A Designed Minibinder for a Bacterial 4-Vinyl Reductase Domain

The most distinctive residue of this site is a tryptophan on a loop, a broad aromatic surface with arginines close by. It belongs to a 4-vinyl reductase 4VR domain-containing protein from Bacteria, the target of this study. The partner is a 65-residue minibinder with three helices. All structures and binding effects described here are computed predictions; none has been measured at the bench.

Target sequence: MPGVRGNSFATINRWLGQNLSVEDYRELISSMRPPVTRILTKPEGWSWYPLEYLSEILLSLKDSKNLRNGETLDQLGRFLADEDMGGAPKTTTSFMPMPRVLPRVPFLWSRSMDCGDFNILLVSESENKASICLSGYDGGPMHCALIRAWLERTFELMSGGKVSVEETSCRYANGGNACHWEVSWE

Starting binder sequence: MEVKVTKKEIKEAYELSNKFLFNDDFTVDSLDDDTIKTLKEFYKKYDRNFAKNFLKLLRYDKELR

Co-folded model of the target and the binder:
């Protein structure tokens, strides 16, 4: 059964508390099934929970009138990346070049997700570009935008430079098995 | 088959993995035997995707050398 680490739910709940009024937060919570809201509000950080719970939360956010359209998933993805890093890049101890950052993505992903297989398809150091894909991930259409933002911010934090991540193919739009991104850096 | 891993052991493996994720100075050649043992035991017991992707990282890092 595909799962999500409890720490991810705790982080999402923290973001919701920072970005929603009490009234809007209460309305969002009431729109979801009780098992989902229990885990969102009181997860055990190192436990695995059903991926469908995350999918329900993201869908409820999309349907919510109380969040700005089109920017919510980018903001949340960026916040997840910031919280995953725990302040380490802010110490400026050591940034690494993007060719060494890229192969760390599958491992970093697997700290929060027990499903999905990230692969680095191509790296062009001369063009400062790479292609990556995520296969075997059934999180639903909201997840690709979230992951794009999470990847982009993670790469910025680890490399210390500007990084752009653009989705080039979405399995939920194209009926395929994977989502694809092109990564470019300065 | 049903090997139990404590929350403390999971947290320790996570914290140990940070040495490689966020520090360019750490390479596969600099890994000590305790780190490798911890990750292999974690792979066997509890979190196969975690361990599999860490092994991918180790192989990829070695190939860059």

The tryptophan is the target's W46. Around it the site offers three kinds of surface. Arginines R5, R100, R104 and R111 supply positive charge. F95, M96, F107, L108, M85 and M158 are nonpolar, as are prolines P99, P103 and P106. D84, D114 and D117 are acidic. In each round, edits are made to the binder that stands best so far, called the template. The starting binder is the first template, and its modelled placement on the target is too uncertain for contacts to be read.

1. The first round combines K4->Y, in the loop before the binder's helix 1, with K7->E, in helix 1. One edit exchanges a positive charge for an aromatic ring, the other reverses a charge. What the two lysines touch cannot be said. The paired substitution is predicted to be neutral with respect to affinity for the target. The new placement is just as uncertain, so the contacts offer no explanation. The template stays as it was.

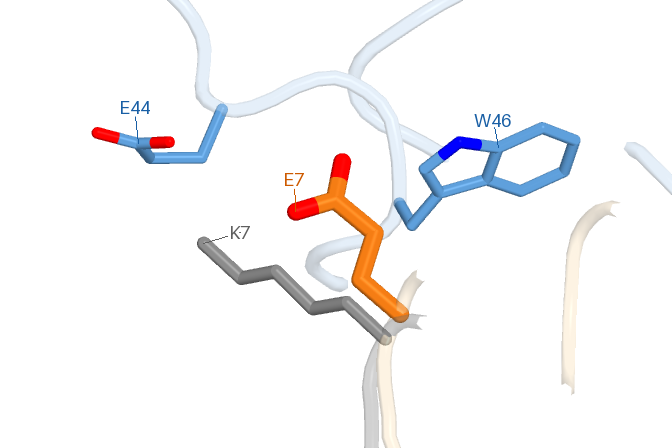
Close-up of K7->E near target residues E44 and W46, with the old side chain in gray, the new one in orange and the target's residues in blue. Here and below, any dashes link polar atoms that lie close in one sampled model; the text goes by what most predictions agree on, which may be fewer bonds.

2. Three edits come together: F20->V in helix 1, D24->P in the loop that follows it, and F50->A in helix 3. The contacts of the old residues are again unreadable. Carrying F20->V, D24->P and F50->A, the complex with the target is predicted to be more stable than the running best. A placement now emerges. The backbone of binder V20 hydrogen-bonds to target R104, P24 rests against S94, F95 and M96, and A50 makes only slight contact with F107 and S110. Proline, uncharged and nonpolar, probably suits F95 and M96 better than aspartate does, but the three edits cannot be separated. All three enter the template.

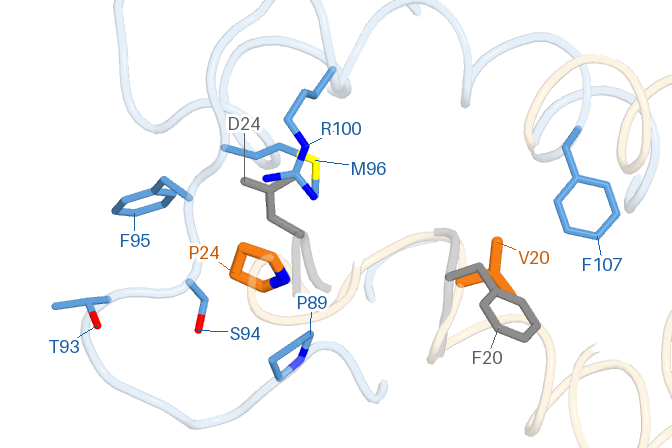
Close-up of D24->P and F20->V with target residues P89, T93, S94, F95, M96, R100 and F107.

3. This round joins F22->Y in helix 1, T27->H in the loop after it, and L57->P in helix 3. In the template, binder F22 packs against the target's M85 and M158, T27 lies loosely beside R100, and L57 covers P103 and R104. After these edits, the binder is expected to bind more loosely. The placement becomes uncertain, and none of the three contacts can be confirmed. Proline tends to break a helix, so L57->P may disturb helix 3, though the other edits could contribute. The template is unchanged.

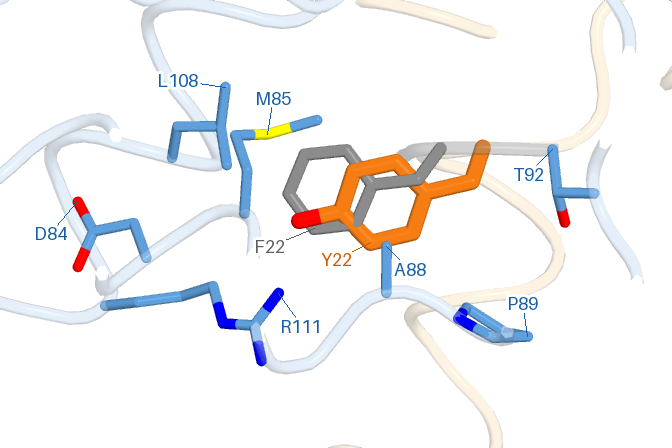
Close-up of F22->Y with target residues D84, M85, A88, P89, T92, L108 and R111.

4. S17->D is a single edit in helix 1. Binder S17 sits against the target's F107 and hydrogen-bonds to R111. The S17->D substitution is predicted to reduce affinity for the target. No dependable placement remains from which to read the aspartate's contacts. Its negative charge might be expected to attract R111, but it is also larger than serine and would bring that charge up to nonpolar F107, which is a plausible cost. S17 stays in the template.

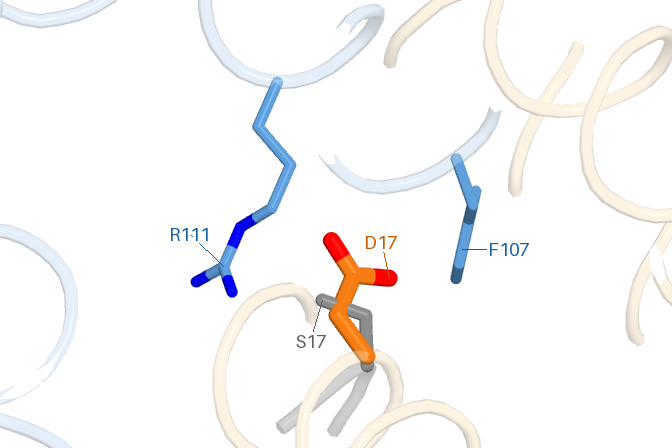
Close-up of S17->D with target residues F107 and R111.

5. N18->Y changes the neighboring helix 1 position, where the binder's asparagine hydrogen-bonds to the target's R111. Carrying N18->Y, the complex is predicted to be less stable than the running best. The placement is lost here too, so no contact can be assigned to the tyrosine. The likely reason is size: a bulky ring replaces a compact amide that already has a partner. The template keeps N18.

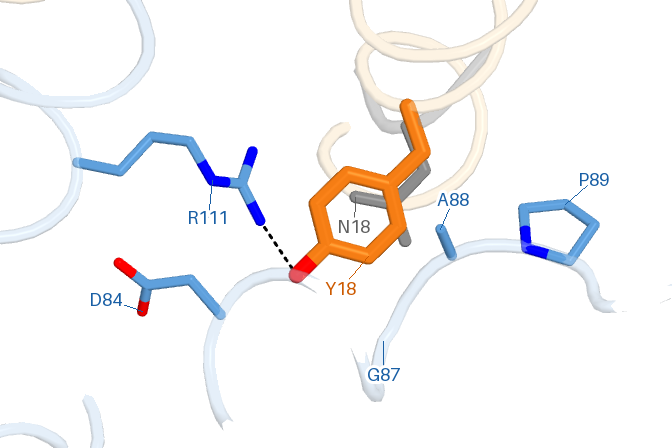
Close-up of N18->Y with target residues D84, G87, A88, P89 and R111.

6. V20->M and L21->V are adjacent edits in helix 1. Both binder residues hydrogen-bond to the target's R104 through their backbone, and the L21 side chain also packs among R104, F107, L108 and R111. After V20->M and L21->V, the binder is expected to bind more loosely. No reliable contacts can be read for either new residue. Valine is smaller than leucine and probably fills the space beside F107 and L108 less well, but the methionine may matter as much. Neither edit is kept.

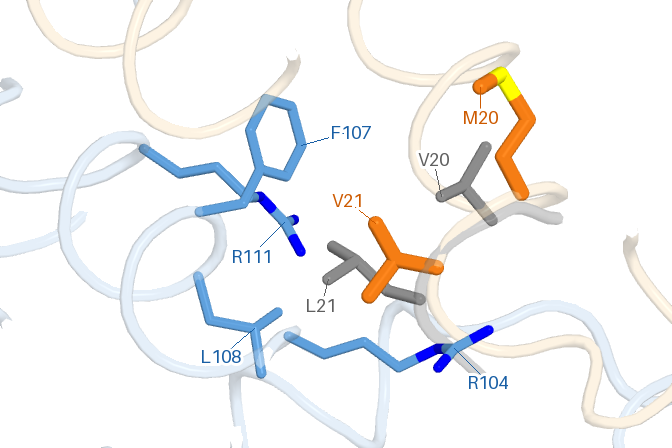
Close-up of L21->V and V20->M with target residues R104, F107, L108 and R111.

7. N49->T lies in helix 3, where binder N49 makes only light contact with the target's S110, M113, D114, C115 and G116. The N49->T substitution is predicted to be neutral with respect to affinity for the target. The threonine side chain hydrogen-bonds to the backbone of D114 and packs against that residue. Elsewhere, the backbones of binder P24 and F26 gain hydrogen bonds to R100 and R104, and K56 settles on P106. These additions suggest a benefit that the overall prediction does not show, and the contacts do not say why. N49 remains in the template.

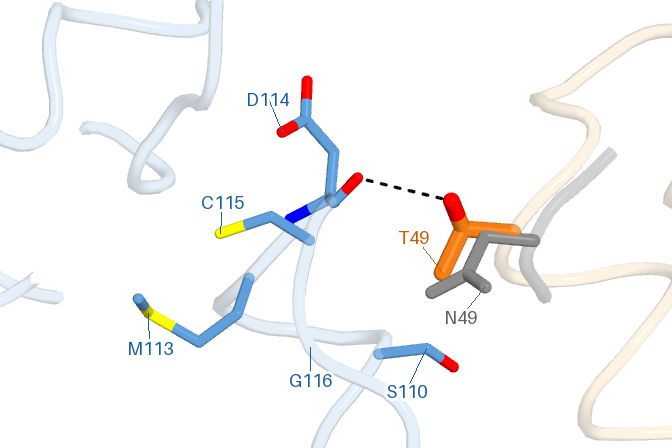
Close-up of N49->T with target residues S110, M113, D114, C115 and G116.

8. Y60->Q falls near the end of helix 3, where the binder's tyrosine packs against the target's P103. Carrying Y60->Q, the complex is predicted to be more stable than the running best. Glutamine packs against the same proline, so the listed contacts do not account for the gain. Q60 joins the template.

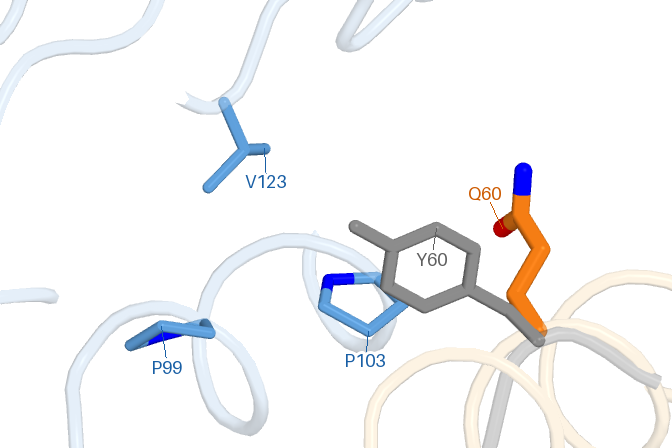
Close-up of Y60->Q with target residues P99, P103 and V123.

9. Q60->F revisits that position, replacing the new glutamine on P103 with a phenylalanine. After Q60->F, the binder is expected to bind more loosely. The ring packs on P103 and also reaches the target's I120, but two hydrogen bonds disappear elsewhere: binder Y14 to R111, and N53 to S110. The added nonpolar contact may not repay those losses. The template keeps Q60.

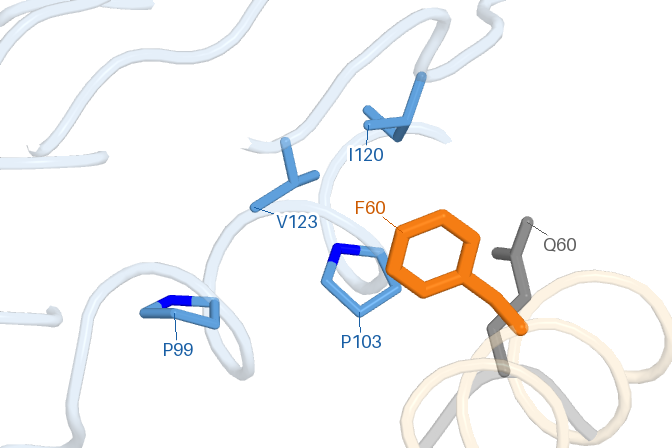
Close-up of Q60->F with target residues P99, P103, I120 and V123.

10. The same Q60->F edit now comes with N23->D, in the loop after helix 1, and N49->K, in helix 3. In the template, binder N23 lies loosely near the target's M96, N49 packs on D114, and Q60 covers P103. The combined substitution is predicted to enhance affinity for the target by a large margin. D23 packs against T92 and F60 against P103. K49 packs on S110, D114 and C115, hydrogen-bonds to the backbone of G116 and forms a salt bridge with D117. P24 and A50 also gain contacts, with F95 and R100 and with F107 respectively, while Y14 and S17 lose hydrogen bonds to R111. Lysine's positive charge suits this acidic patch and is a likely contributor, but no round tests N49->K or N23->D alone. All three edits are carried forward.

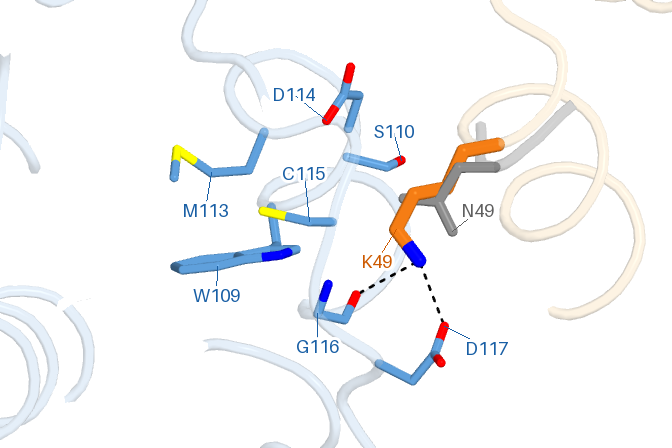
Close-up of N49->K with target residues W109, S110, M113, D114, C115, G116 and D117.

11. Y14->F in helix 1 is paired with D61->P in helix 3. Binder Y14 packs on the target's W46 and R111, while D61 forms a salt bridge with R104. Carrying Y14->F and D61->P, the complex is predicted to be far less stable than the running best. F14 still packs on W46 and R111, but P61 has no lasting contact with the target. The L21 backbone hydrogen bond to R104 and the packing of Y46 on R5 also go, despite new contacts from S17, V20 and K56. Losing the negative charge opposite R104 is a likely cost, though the pair is not separated. The template is unchanged.

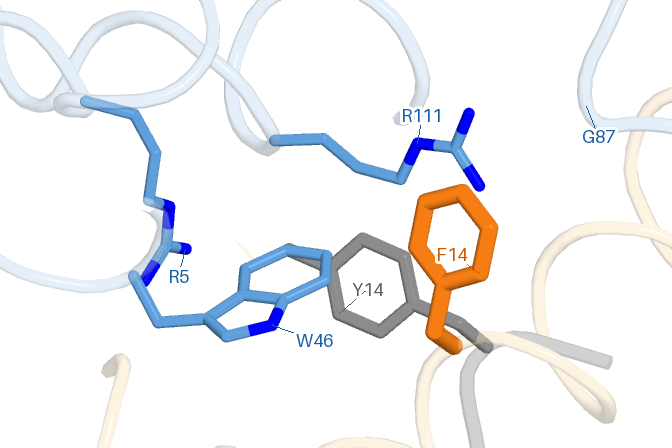
Close-up of Y14->F with target residues R5, W46, G87 and R111.

12. K44->A is a single edit in helix 2, at a binder lysine with no lasting contact with the target. After K44->A, the binder is expected to bind much more loosely. The alanine touches nothing either, and two hydrogen bonds even appear elsewhere, from S17 to R111 and from the Y46 side chain to the backbone of W46. The contacts therefore leave this large loss unexplained. K44 stays.

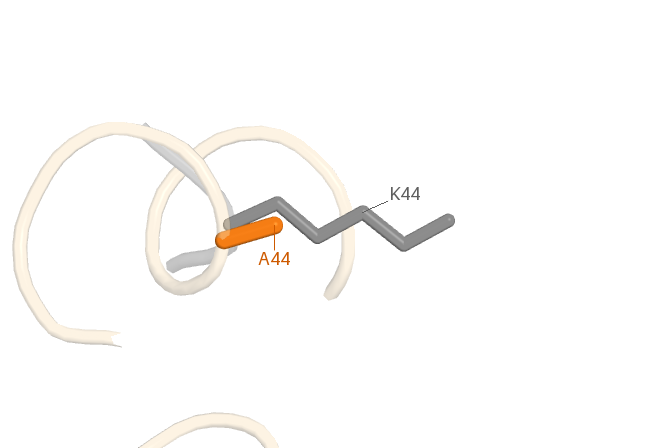
Close-up of K44->A, with no target residue close enough to be drawn.

13. D29->N, in the loop before helix 2, comes with L39->V, within helix 2. Neither old residue has a lasting contact with the target. The paired substitution is predicted to enhance affinity for the target. N29 remains without a contact and V39 only grazes F107. The larger changes are elsewhere: binder V5 and F42 now pack on W46, and S17 hydrogen-bonds to R111, while Y46 loses its contacts with R5 and K49 its packing on S110. Better nonpolar cover for W46 may explain the gain, but neither edit can be credited alone. Both enter the template.

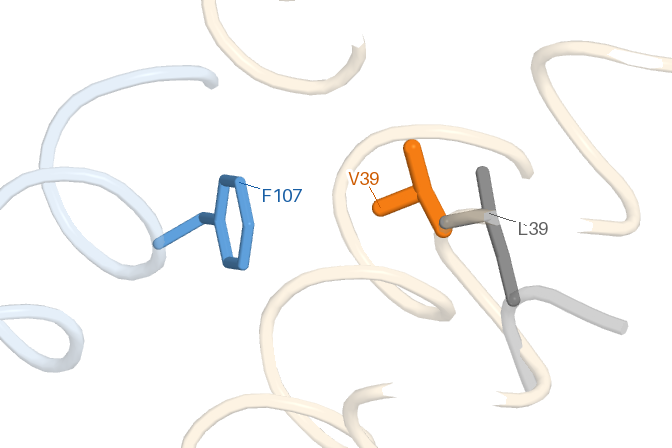
Close-up of L39->V with target residue F107.

14. K45->L in helix 2 is combined with L57->I in helix 3. Binder K45 has no lasting contact with the target, while L57 packs on R104 and F107. Carrying K45->L and L57->I, the complex is predicted to be far less stable than the running best. I57 keeps both of its neighbors and L45 finds none. However, V5 and F42 leave W46, and the L21 backbone hydrogen bond to R104 is lost, while K49 gains packing on S110 and C115. The exposed tryptophan is a plausible part of the cost; which edit causes it is unclear. The template stands.

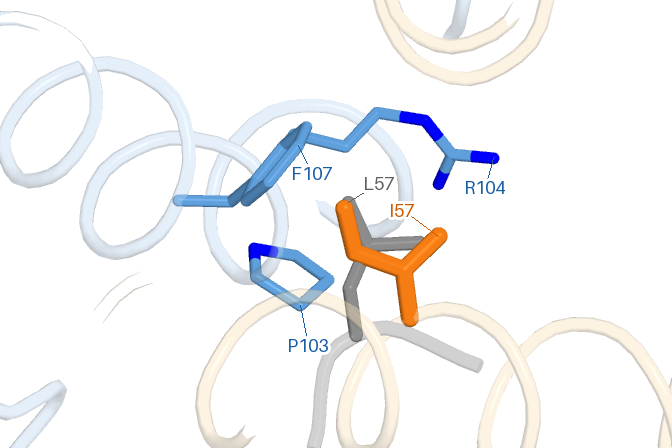
Close-up of L57->I with target residues P103, R104 and F107.

15. I10->N in helix 1 is joined by D25->E in the loop after it. Binder I10 packs on the target's W46, and D25 lightly meets S94. After I10->N and D25->E, the binder is expected to bind much more loosely. N10 still lies against W46 and E25 still brushes S94, but V5 and F42 no longer cover the tryptophan, and K49 loses its hydrogen bond to the backbone of C115. Y14 regains a hydrogen bond to R111. A polar amide is probably a poorer partner for W46 than isoleucine, though D25->E cannot be excluded. Neither edit is kept.

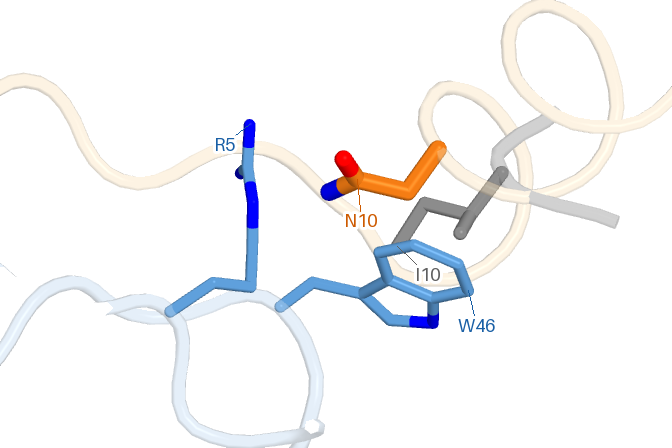
Close-up of I10->N with target residues R5 and W46.

The best design overall is therefore the template formed in round 13, predicted to bind far better than the starting binder. It carries F20->V, N23->D, D24->P, D29->N, L39->V, N49->K, F50->A and, relative to the start, Y60->F.

Final binder sequence: MEVKVTKKEIKEAYELSNKVLFDPDFTVNSLDDDTIKTVKEFYKKYDRKAAKNFLKLLRFDKELR

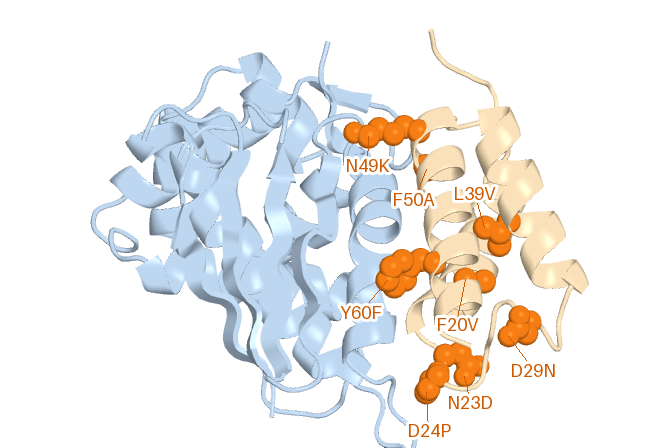
The whole final complex, with the target in pale blue, the binder in pale orange and the side chains that differ from the start as orange spheres.

What this target wants from a binder, as far as the predictions go, is nonpolar cover for W46 and F107, with charges matched around them. Binder V5, I10, Y14 and F42 gather on W46, and the predictions favor keeping position 10 nonpolar. L21, F54 and L57 serve F107, where leucine is favored at 21 and 57, although every alternative there was tried alongside another edit. F22 fills a nonpolar area near M85, L108 and M158.

The arginines call for acids or compact polar groups, depending on position. D61 pairs with R100 and R104, and D47 with R5. Near R111, serine at 17 and asparagine at 18 are favored; aspartate and tyrosine, each tested alone, are not. On the acidic side, lysine at 49 suits D114 and D117, with the caution that its gain came in company. Proline at 24 fits beside S94 and F95 under the same caution. Position 60 depends on context: phenylalanine is unfavorable alone but present in the best design.

The predictions advise against proline at 57 or 61 in helix 3, against bulk or negative charge where S17 and N18 meet R111, and against removing K44, even though its role is unexplained. One weakness remains in the final model: binder R65 lies close to R100, and two like charges should repel. A neutral or acidic residue there is a reasonable idea, but an untested one.